# Substitutions in a nanobody against a DUF3194 domain-containing protein

Target, the DUF3194 domain-containing protein from the TACK group: MTKDTFTDKLIEELCVLAEKTIRSYIFSKFSISDILYFNITVDAHLLDDGQLTFDVNVELTLHPKFSQNDVEAVINEAVEKCFKELDKRMSNVEFM

Starting nanobody, numbered sequentially along the chain: EVQLVESGGGLVQAGGSLRLSCVASGIDIDEFYLAWYRQPPGNERDWVATIKNKLVMHADSVKGRFTVSRDNAKNTLYLQMNSLEPEDTATYYCWDLDNGIWGQGTLVTVSS

Folding the sequences together gives this model.
Amino acid sequence: MTKDTFTDKLIEELCVLAEKTIRSYIFSKFSISDILYFNITVDAHLLDDGQLTFDVNVELTLHPKFSQNDVEAVINEAVEKCFKELDKRMSNVEFM
Amino acid sequence: EVQLVESGGGLVQAGGSLRLSCVASGIDIDEFYLAWYRQPPGNERDWVATIKNKLVMHADSVKGRFTVSRDNAKNTLYLQMNSLEPEDTATYYCWDLDNGIWGQGTLVTVSS
């Protein structure tokens, strides 16, 4: 396993973790019947200075009984939880 | 006492650029979860980006246009905004997730 191959595998795992964390959080707050549309997109880029950047899109449409503020609040909460999970996973990785 | 002070807002034409600054005191900016949020007129705050250490996460709506960076010597967080659009008009806030502290905000107006 080369260094580049290991890094690509880790980045893919982090994207999966991000999607799973956001999805799990949102589905913990709303029943399936209340979620009319849901989509997550996560793109990752490793920059030359070692910065790892994730671009995240969350599309969520809830049953009309919920407000747009409810939608925005849960998305913000899910994104915050996602970032902390990614940071935790990154802290457990050793590079030689 | 933790304080965050934003600056760099102003009026800019569509397609233009601005660089926002958030100067922190009472914390080391490189050790905490820091974020940019924006509040369009009459709307709720929207997440823009979060940074800690080498990890950055952006809202997709600003992908490729906004860049978050830090200058630890100045204890300052930056938001470089390029290719600005009228929908980027908002008050931009620096947010310390760990301490629950907001800055006062800096207004960005993008004219068409």
């Amino acid at each position: 396993m080369t260094k580049d191959t290991f890094t690509d595998k880790l980045i893919e795992e982090l994207c999966v973790l991000a999607e799973k964390t956001i999805r799990s959080y949102i589905f913990s707050k709303f029943s399936i019947s209340d979620i009319l549309y849901f989509n997550i997109t996560v793109d990752a880029h490793l920059l030359d200075d070692g910065q790892l950047t994730f671009d995240v899109n969350v599309e969520l449409t809830l049953h009309p009984k919920f407000s747009q503020n409810d939608v925005e609040a849960v998305i913000n909460e899910a994104v915050e939880k996602c970032f902390k999970e990614l940071d935790k996973r990154m802290s457990n990785v050793e590079f030689m | 006492e933790v304080q965050l002070v934003e600056s760099g807002g102003g009026l800019v034409q569509a397609g233009g650029s601005l660089r926002l600054s958030c100067v922190a005191s009472g914390i080391d900016i490189d050790e905490f979860y820091l974020a940019w949020y924006r509040q369009p007129p009459g709307n709720e705050r929207d997440w823009v980006a979060t940074i800690k250490n080498k990890l950055v996460m952006h809202a997709d709506s600003v992908k490729g246009r906004f860049t978050v960076s830090r200058d630890n010597a100045k204890n300052t967080l930056y938001l470089q905004m390029n290719s600005l659009e009228p929908e980027d008009t908002a008050t931009y806030y620096c947010w310390d997730l760990d301490n629950g502290i907001w800055g006062q905000g800096t207004l960005v107006t993008v004219s068409s």

All structures and outcomes described here were predicted by computation, and none was measured in an experiment.

## K54W + L97Y

With K54W + L97Y, binding was expected to fall far below that of the starting design. In CDR2, W54 reached target M1, F6 and M90 but gave up the lysine's hydrogen bond to the target D49 backbone. In CDR3, Y97 lay against target E80, as the leucine had. Binder Y33 and L55 also lost touch with target D87, so the new bulk may have disturbed neighbouring contacts.

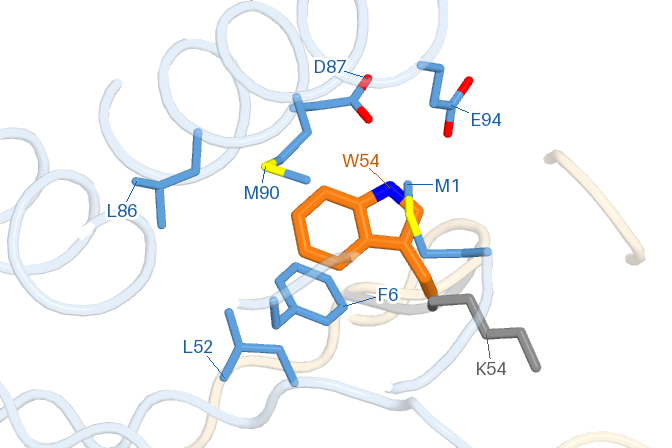
K54W near target M1, F6, L52 and M90, with the old side chain gray, the new one orange and target residues blue. Dashes in these pictures mark polar contacts in a single prediction; the discussion ignores those that don't recur across predictions.

## K52M + H58W

The K52M + H58W form was predicted to perform far worse than the starting design and could not be placed reliably on the target. In CDR2, K52 had formed a salt bridge with target D87, and H58 a hydrogen bond with target D55. Without a dependable structure, I could not tell which substitution did the damage.

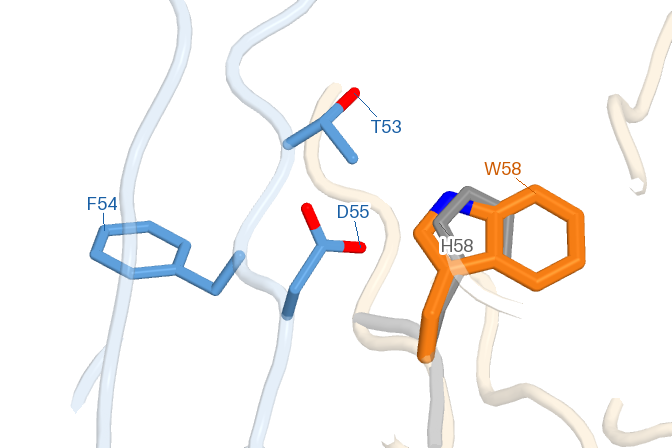
H58W laid onto the earlier pose, beside target T53, F54 and D55.

## F32H + L97M

My reading of the prediction was that F32H + L97M strengthened binding, and this became the working design. CDR1 position 32 had no steady target contact before or after. M97 kept the leucine's contact with target E80 and reached K84, a turn further along the helix. Binder W47 and L55 also gained contacts with target V56 and L52, respectively. The longer, flexible methionine seemed the likelier contributor, though it was not tested alone.

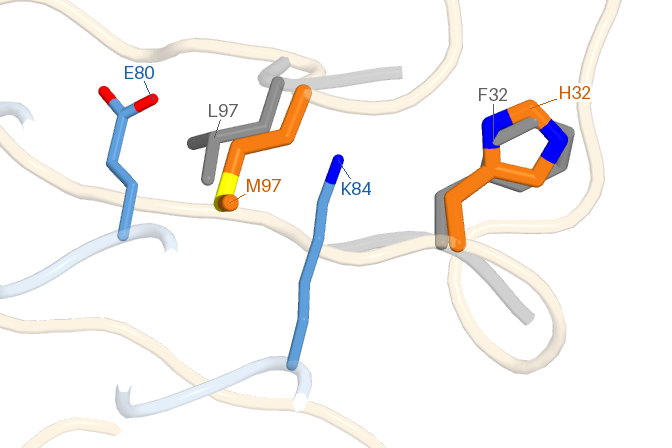
L97M and F32H, with target E80 and K84.

## L55V

The L55V variant was modelled as binding far less tightly than the working design. This CDR2 leucine had sat between target strand residues L52 and F54 and helix residues F83, L86 and D87. On the target, valine kept F54 and F83 and found F6 and M90, but lost the others. A shorter, β-branched side chain probably filled this largely hydrophobic groove poorly.

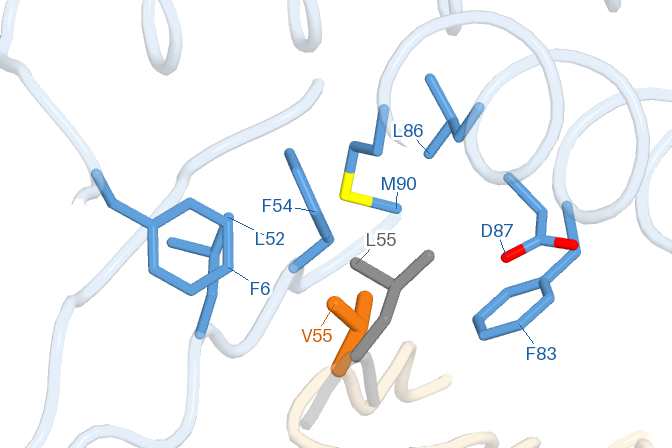
L55V among target L52, F54, F83, L86 and M90.

## V56A

V56A probably impaired binding, according to the prediction. In CDR2, alanine retained the valine's backbone hydrogen bonds to target L52 and F54 and its contacts with Q51 and T53, so the local contacts did not explain the drop. Further away, binder Y37 lost its hold on target N76 and E80, and binder R45 its bond to N76. Alanine's weaker preference for a β-strand may have contributed.

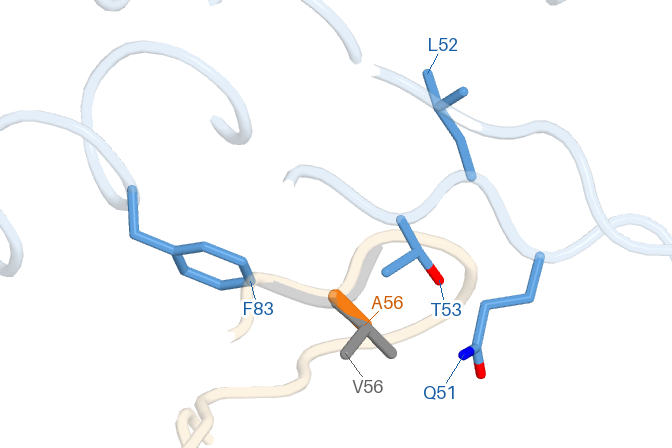
V56A beside target Q51, L52 and T53.

## Y33D + A59V

Next came Y33D + A59V, computed to bind about as tightly as the working design, which stayed unchanged. In CDR1, D33 exchanged the tyrosine's hydrogen bond to target D87 for a salt bridge with target K84. It also put a negative charge near D87, perhaps cancelling the gain. CDR2 position 59 only grazed target V56 with either side chain.

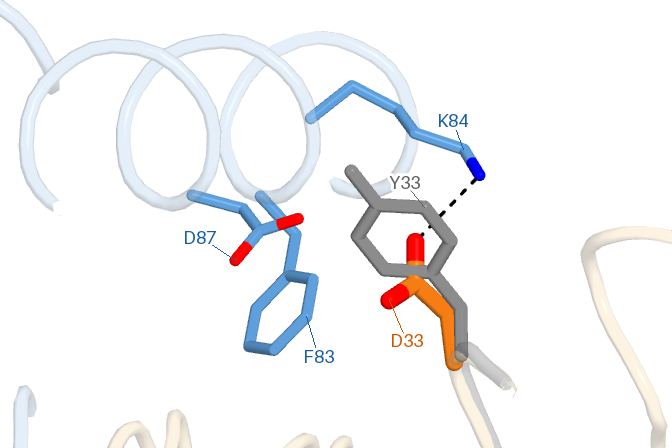
Y33D with target F83, K84 and D87.

## K54R + L55E

Once K54R + L55E was introduced, binding was expected to drop sharply, and no reliable complex emerged. Binder K54 had bonded to the target D49 backbone, while L55 had occupied the groove lined by target F54, F83 and L86. Burying a carboxylate there would probably be costly, although the arginine's share could not be separated.

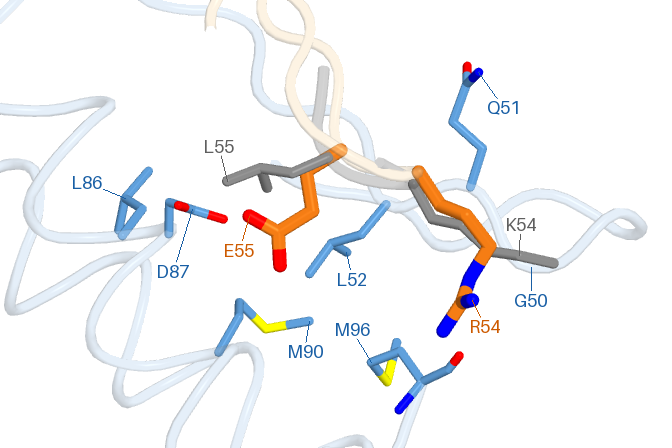
L55E and K54R laid onto the earlier pose, near target G50, L52, L86 and D87.

## K52L + K54Y

Against the target, the K52L + K54Y form was predicted to do worse than the working design. Binder L52 still touched target F83 but could not keep the salt bridge to D87. Binder Y54 preserved the backbone pairing with target L52 and reached M90, while losing D49 and G50. Either loss of lysine could have mattered.

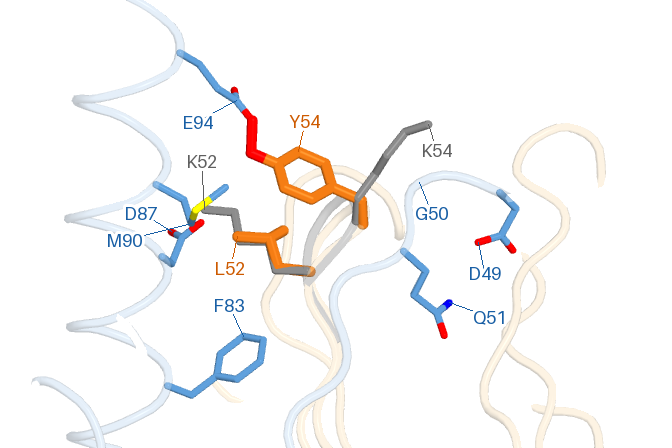
K54Y and K52L, with target D49, G50, F83, D87 and M90.

## L55F + V56P

I took the prediction to mean that L55F + V56P greatly weakened binding, with no trustworthy pose remaining. Binder V56 had paired through its backbone with target L52 and F54. Proline lacks the amide hydrogen that this pairing needs, and phenylalanine may also have crowded the groove that held binder L55.

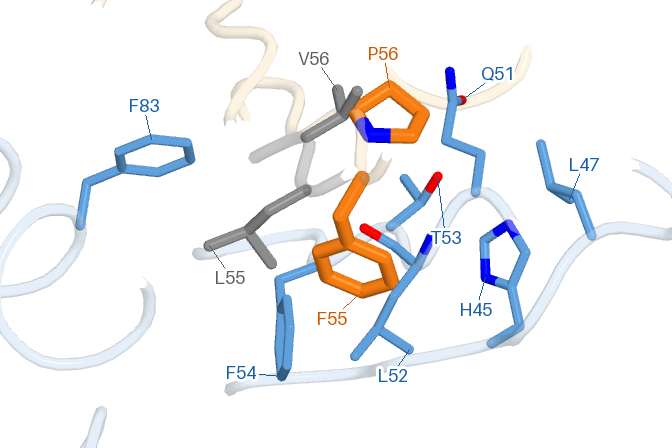
L55F and V56P laid onto the earlier pose, near target L52, T53, F54 and F83.

## Y33H + H58Y

The Y33H + H58Y variant was computed to bind more tightly than the working design, and it was carried forward. Binder H33 kept the tyrosine's contact with target F83 and its hydrogen bond to D87. Binder Y58 stayed paired with the backbone of target F54 and V56, but traded the hydrogen bond to D55 for packing against T53. Binder W47 gained a backbone hydrogen bond to target N76. The larger ring at 58 may have covered the strand better, but neither substitution was isolated.

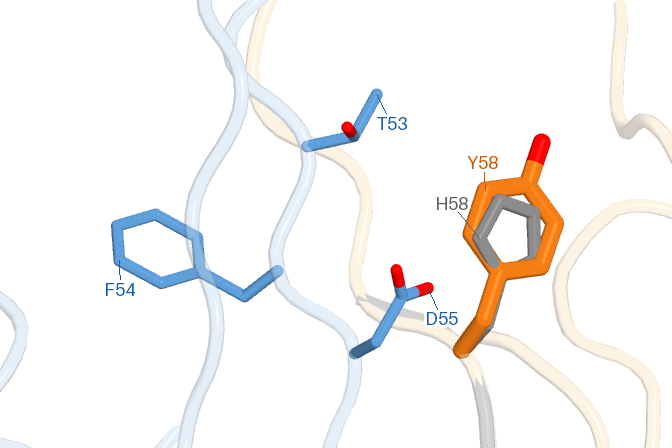
H58Y beside target T53, F54 and D55.

## T50M

T50M probably improved binding, by the prediction, and joined the working design. The CDR2 threonine had touched only target F83, whereas methionine spread across V79, E80 and F83. Binder M97 also gained F83, although binder K54 and M57 lost target G50 and C82, respectively. A long, nonpolar side chain apparently suited this face of the helix.

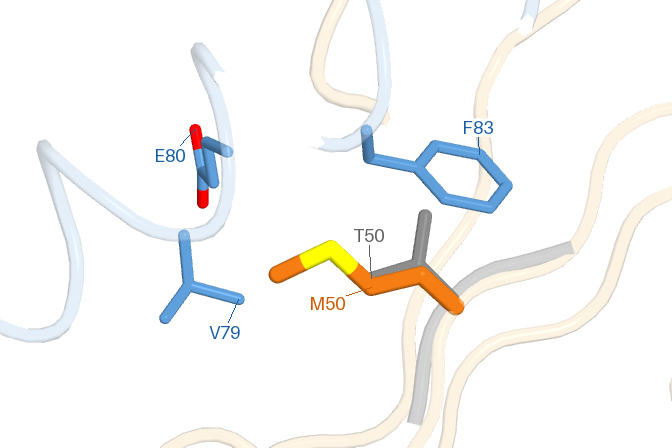
T50M against target V79, E80 and F83.

## V56T + M57L

For V56T + M57L, predicted binding was about as tight as before, and the working design stood. Binder T56 kept the backbone pairing and added hydrogen bonds to target Q51 and T53, which may merely have replaced bonds to water. Next to it, L57 met target F54, V56, V79 and F83 just as methionine had, suggesting that either hydrophobic residue fitted.

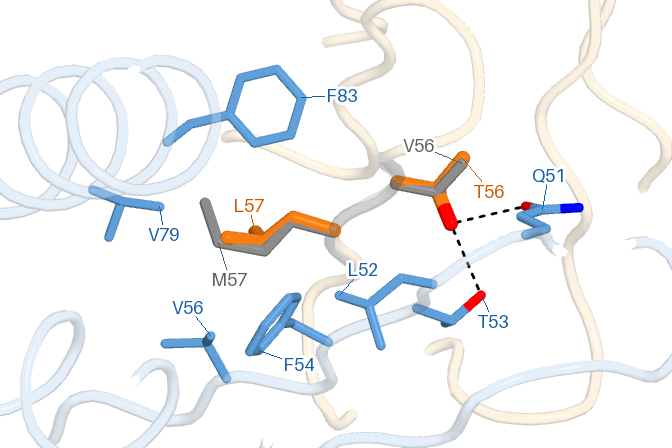
M57L and V56T, with target Q51, T53, F54, V56, V79 and F83.

## M50T + V56P

With M50T + V56P, binding was expected to decrease steeply from the working design, and the binder's placement became uncertain. The reversion removed the methionine that had covered target V79 and E80, while proline presumably broke the pairing with the target strand. Both designs carrying P56 fared this way, which cast suspicion on the proline without isolating it.

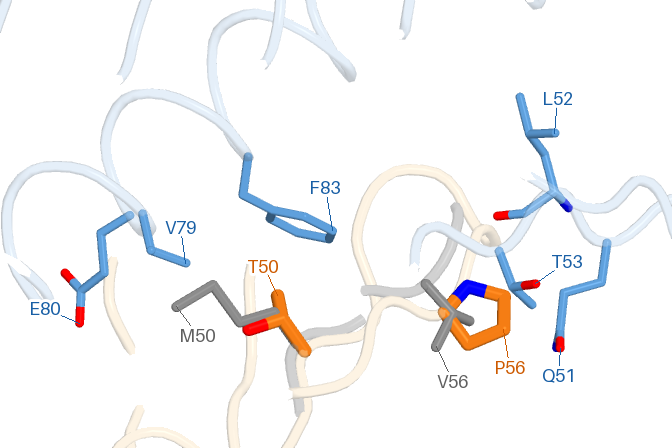
V56P and M50T laid onto the earlier pose, near target L52, T53, V79, E80 and F83.

## K52F + V56I

The K52F + V56I form performed on a par with the working design in the prediction and was not kept. Binder F52 lost the salt bridge but still lay against target F83 and D87. Binder I56, β-branched like valine, kept the strand pairing and added target T53. The salt bridge therefore looked dispensable, at least when this packing was present.

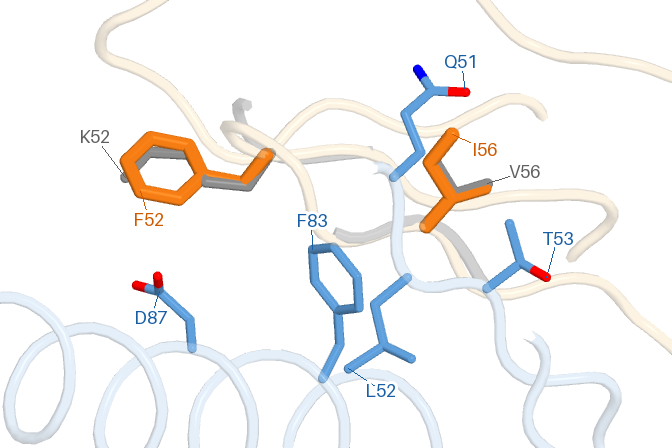
V56I and K52F, with target Q51, T53, F83 and D87.

## K52L + K54R

My inference from the modelling was that K52L + K54R weakened binding. Leucine at 52 retained target F83 but, unlike phenylalanine, lost D87 altogether. Binder R54 bonded to the backbone of target G50 instead of D49 and no longer touched Q51. Keeping the positive charge thus did not preserve the lysine's contacts, though either substitution could have caused the decline.

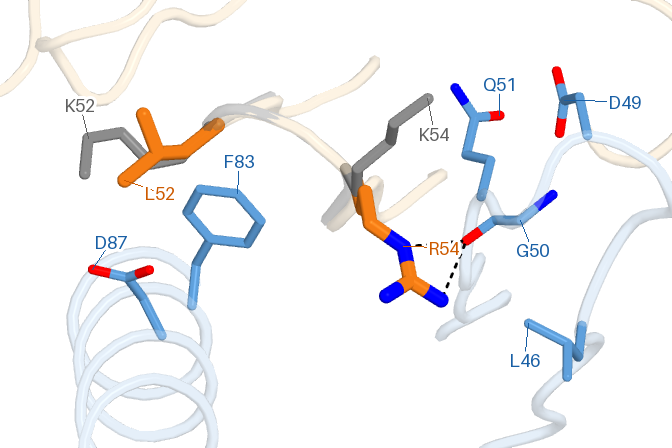
K54R and K52L, with target D49, G50, Q51, F83 and D87.

## M50R + D98G

The M50R + D98G variant was predicted to bind far less tightly than the working design. Binder R50 touched target E80 and F83 but lost V79 and formed no salt bridge. In CDR3, G98 gave up the aspartate's salt bridge to target K84, and binder H33 also let go of target K84 and D87. Together, the substitutions seemed to loosen the grip along the helix.

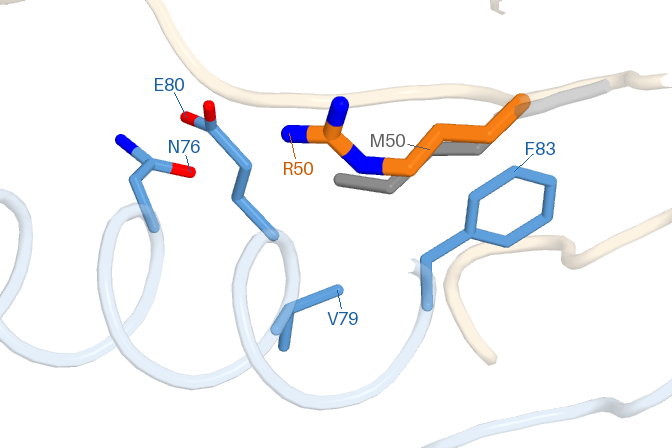
M50R near target N76, V79, E80 and F83.

## I51V

I51V probably made no difference to modelled binding and was not retained. Both isoleucine and valine at this CDR2 position merely brushed target F83, so removing a methyl group presumably cost little.

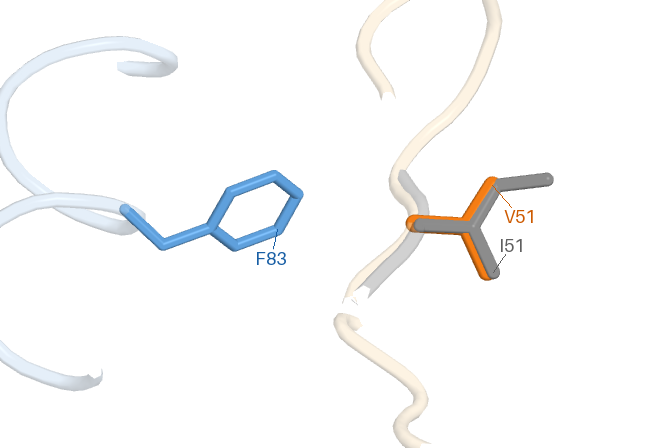
I51V near target F83.

## I51T

In the case of I51T, the binder was again computed to be about as tight as the working design, which was kept. The polar threonine, too, hardly reached target F83. Both substitutions at 51 lost the hydrogen bond from binder W95 to target E80, suggesting that it contributed little.

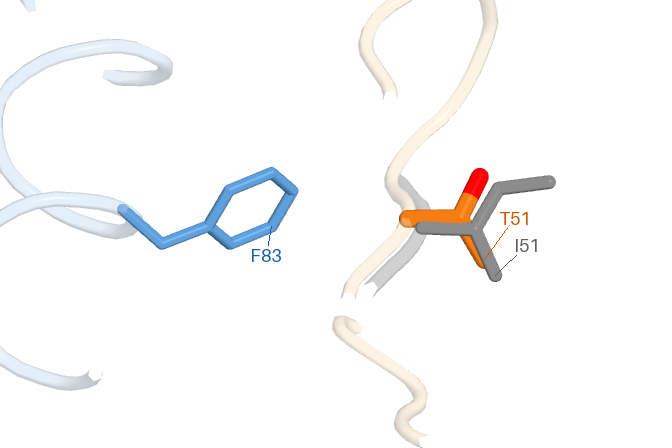
I51T near target F83.

## M50T + K54N

After M50T + K54N, binding was expected to decrease relative to the working design. Binder T50 lost target V79 and E80, and binder M97 lost target F83. Binder N54 kept its backbone bond to target L52 but no longer reached D49 or Q51. Undoing T50M might alone have explained the decline, so the asparagine's effect remained uncertain.

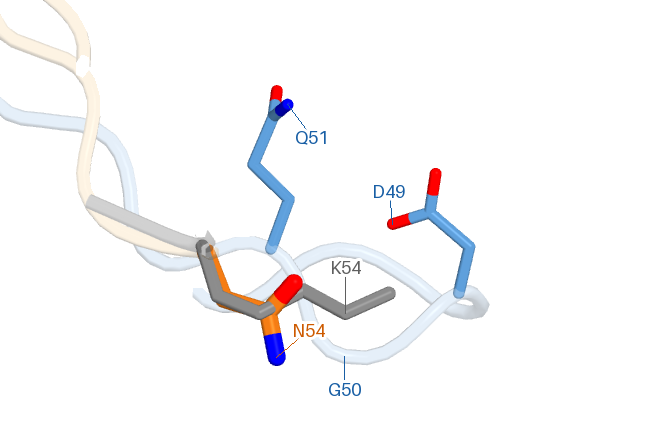
K54N beside target D49, G50 and Q51.

## The final design

The best design combined F32H + Y33H + T50M + H58Y + L97M. It was predicted to bind far better than the starting nanobody, with a confidently modelled interface.

Final sequence: EVQLVESGGGLVQAGGSLRLSCVASGIDIDEHHLAWYRQPPGNERDWVAMIKNKLVMYADSVKGRFTVSRDNAKNTLYLQMNSLEPEDTATYYCWDMDNGIWGQGTLVTVSS

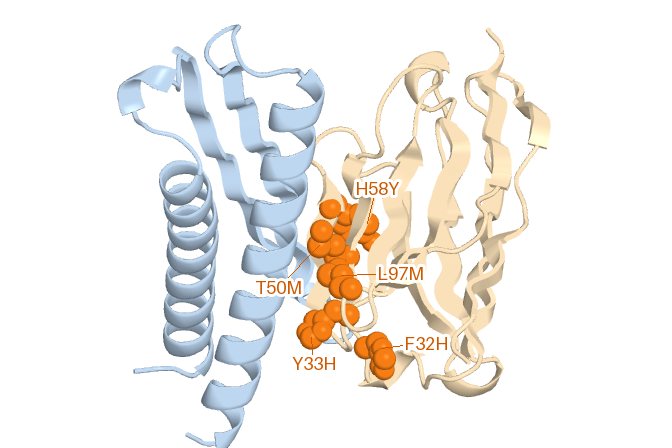
The whole final complex, with the target pale blue, the binder pale orange and side chains that differ from the start as orange spheres.

## What this target wants from a binder

The predictions favored a CDR2 that paired edge to edge with the target strand, the backbones of binder positions 54, 56, 58 and framework 60 bonding to target L52, F54 and V56. Position 56 suited the β-branched valine, threonine or isoleucine. Between the target's strand and helix, the favored designs placed leucine at binder 55 and methionine or leucine at 57.

On the helix, the clearest predicted gain came from binder M50 covering target V79, E80 and F83. Binder M97, H33 and Y58 each arrived in a favorable pair, so their individual worth was less certain. In the best design, binder D98 and K52 complemented target K84 and D87, although phenylalanine at 52 was tolerated alongside V56I. Positions 51 and 59 seemed to matter little for the residues tried.

The predictions argued most directly against shortening binder L55 or V56. They also disfavored designs with proline at 56, glutamate at 55, leucine at 52, or the pairs M50R + D98G and K52M + H58W. Every design that replaced binder K54 fared worse, always alongside another substitution, so keeping that lysine was the cautious choice.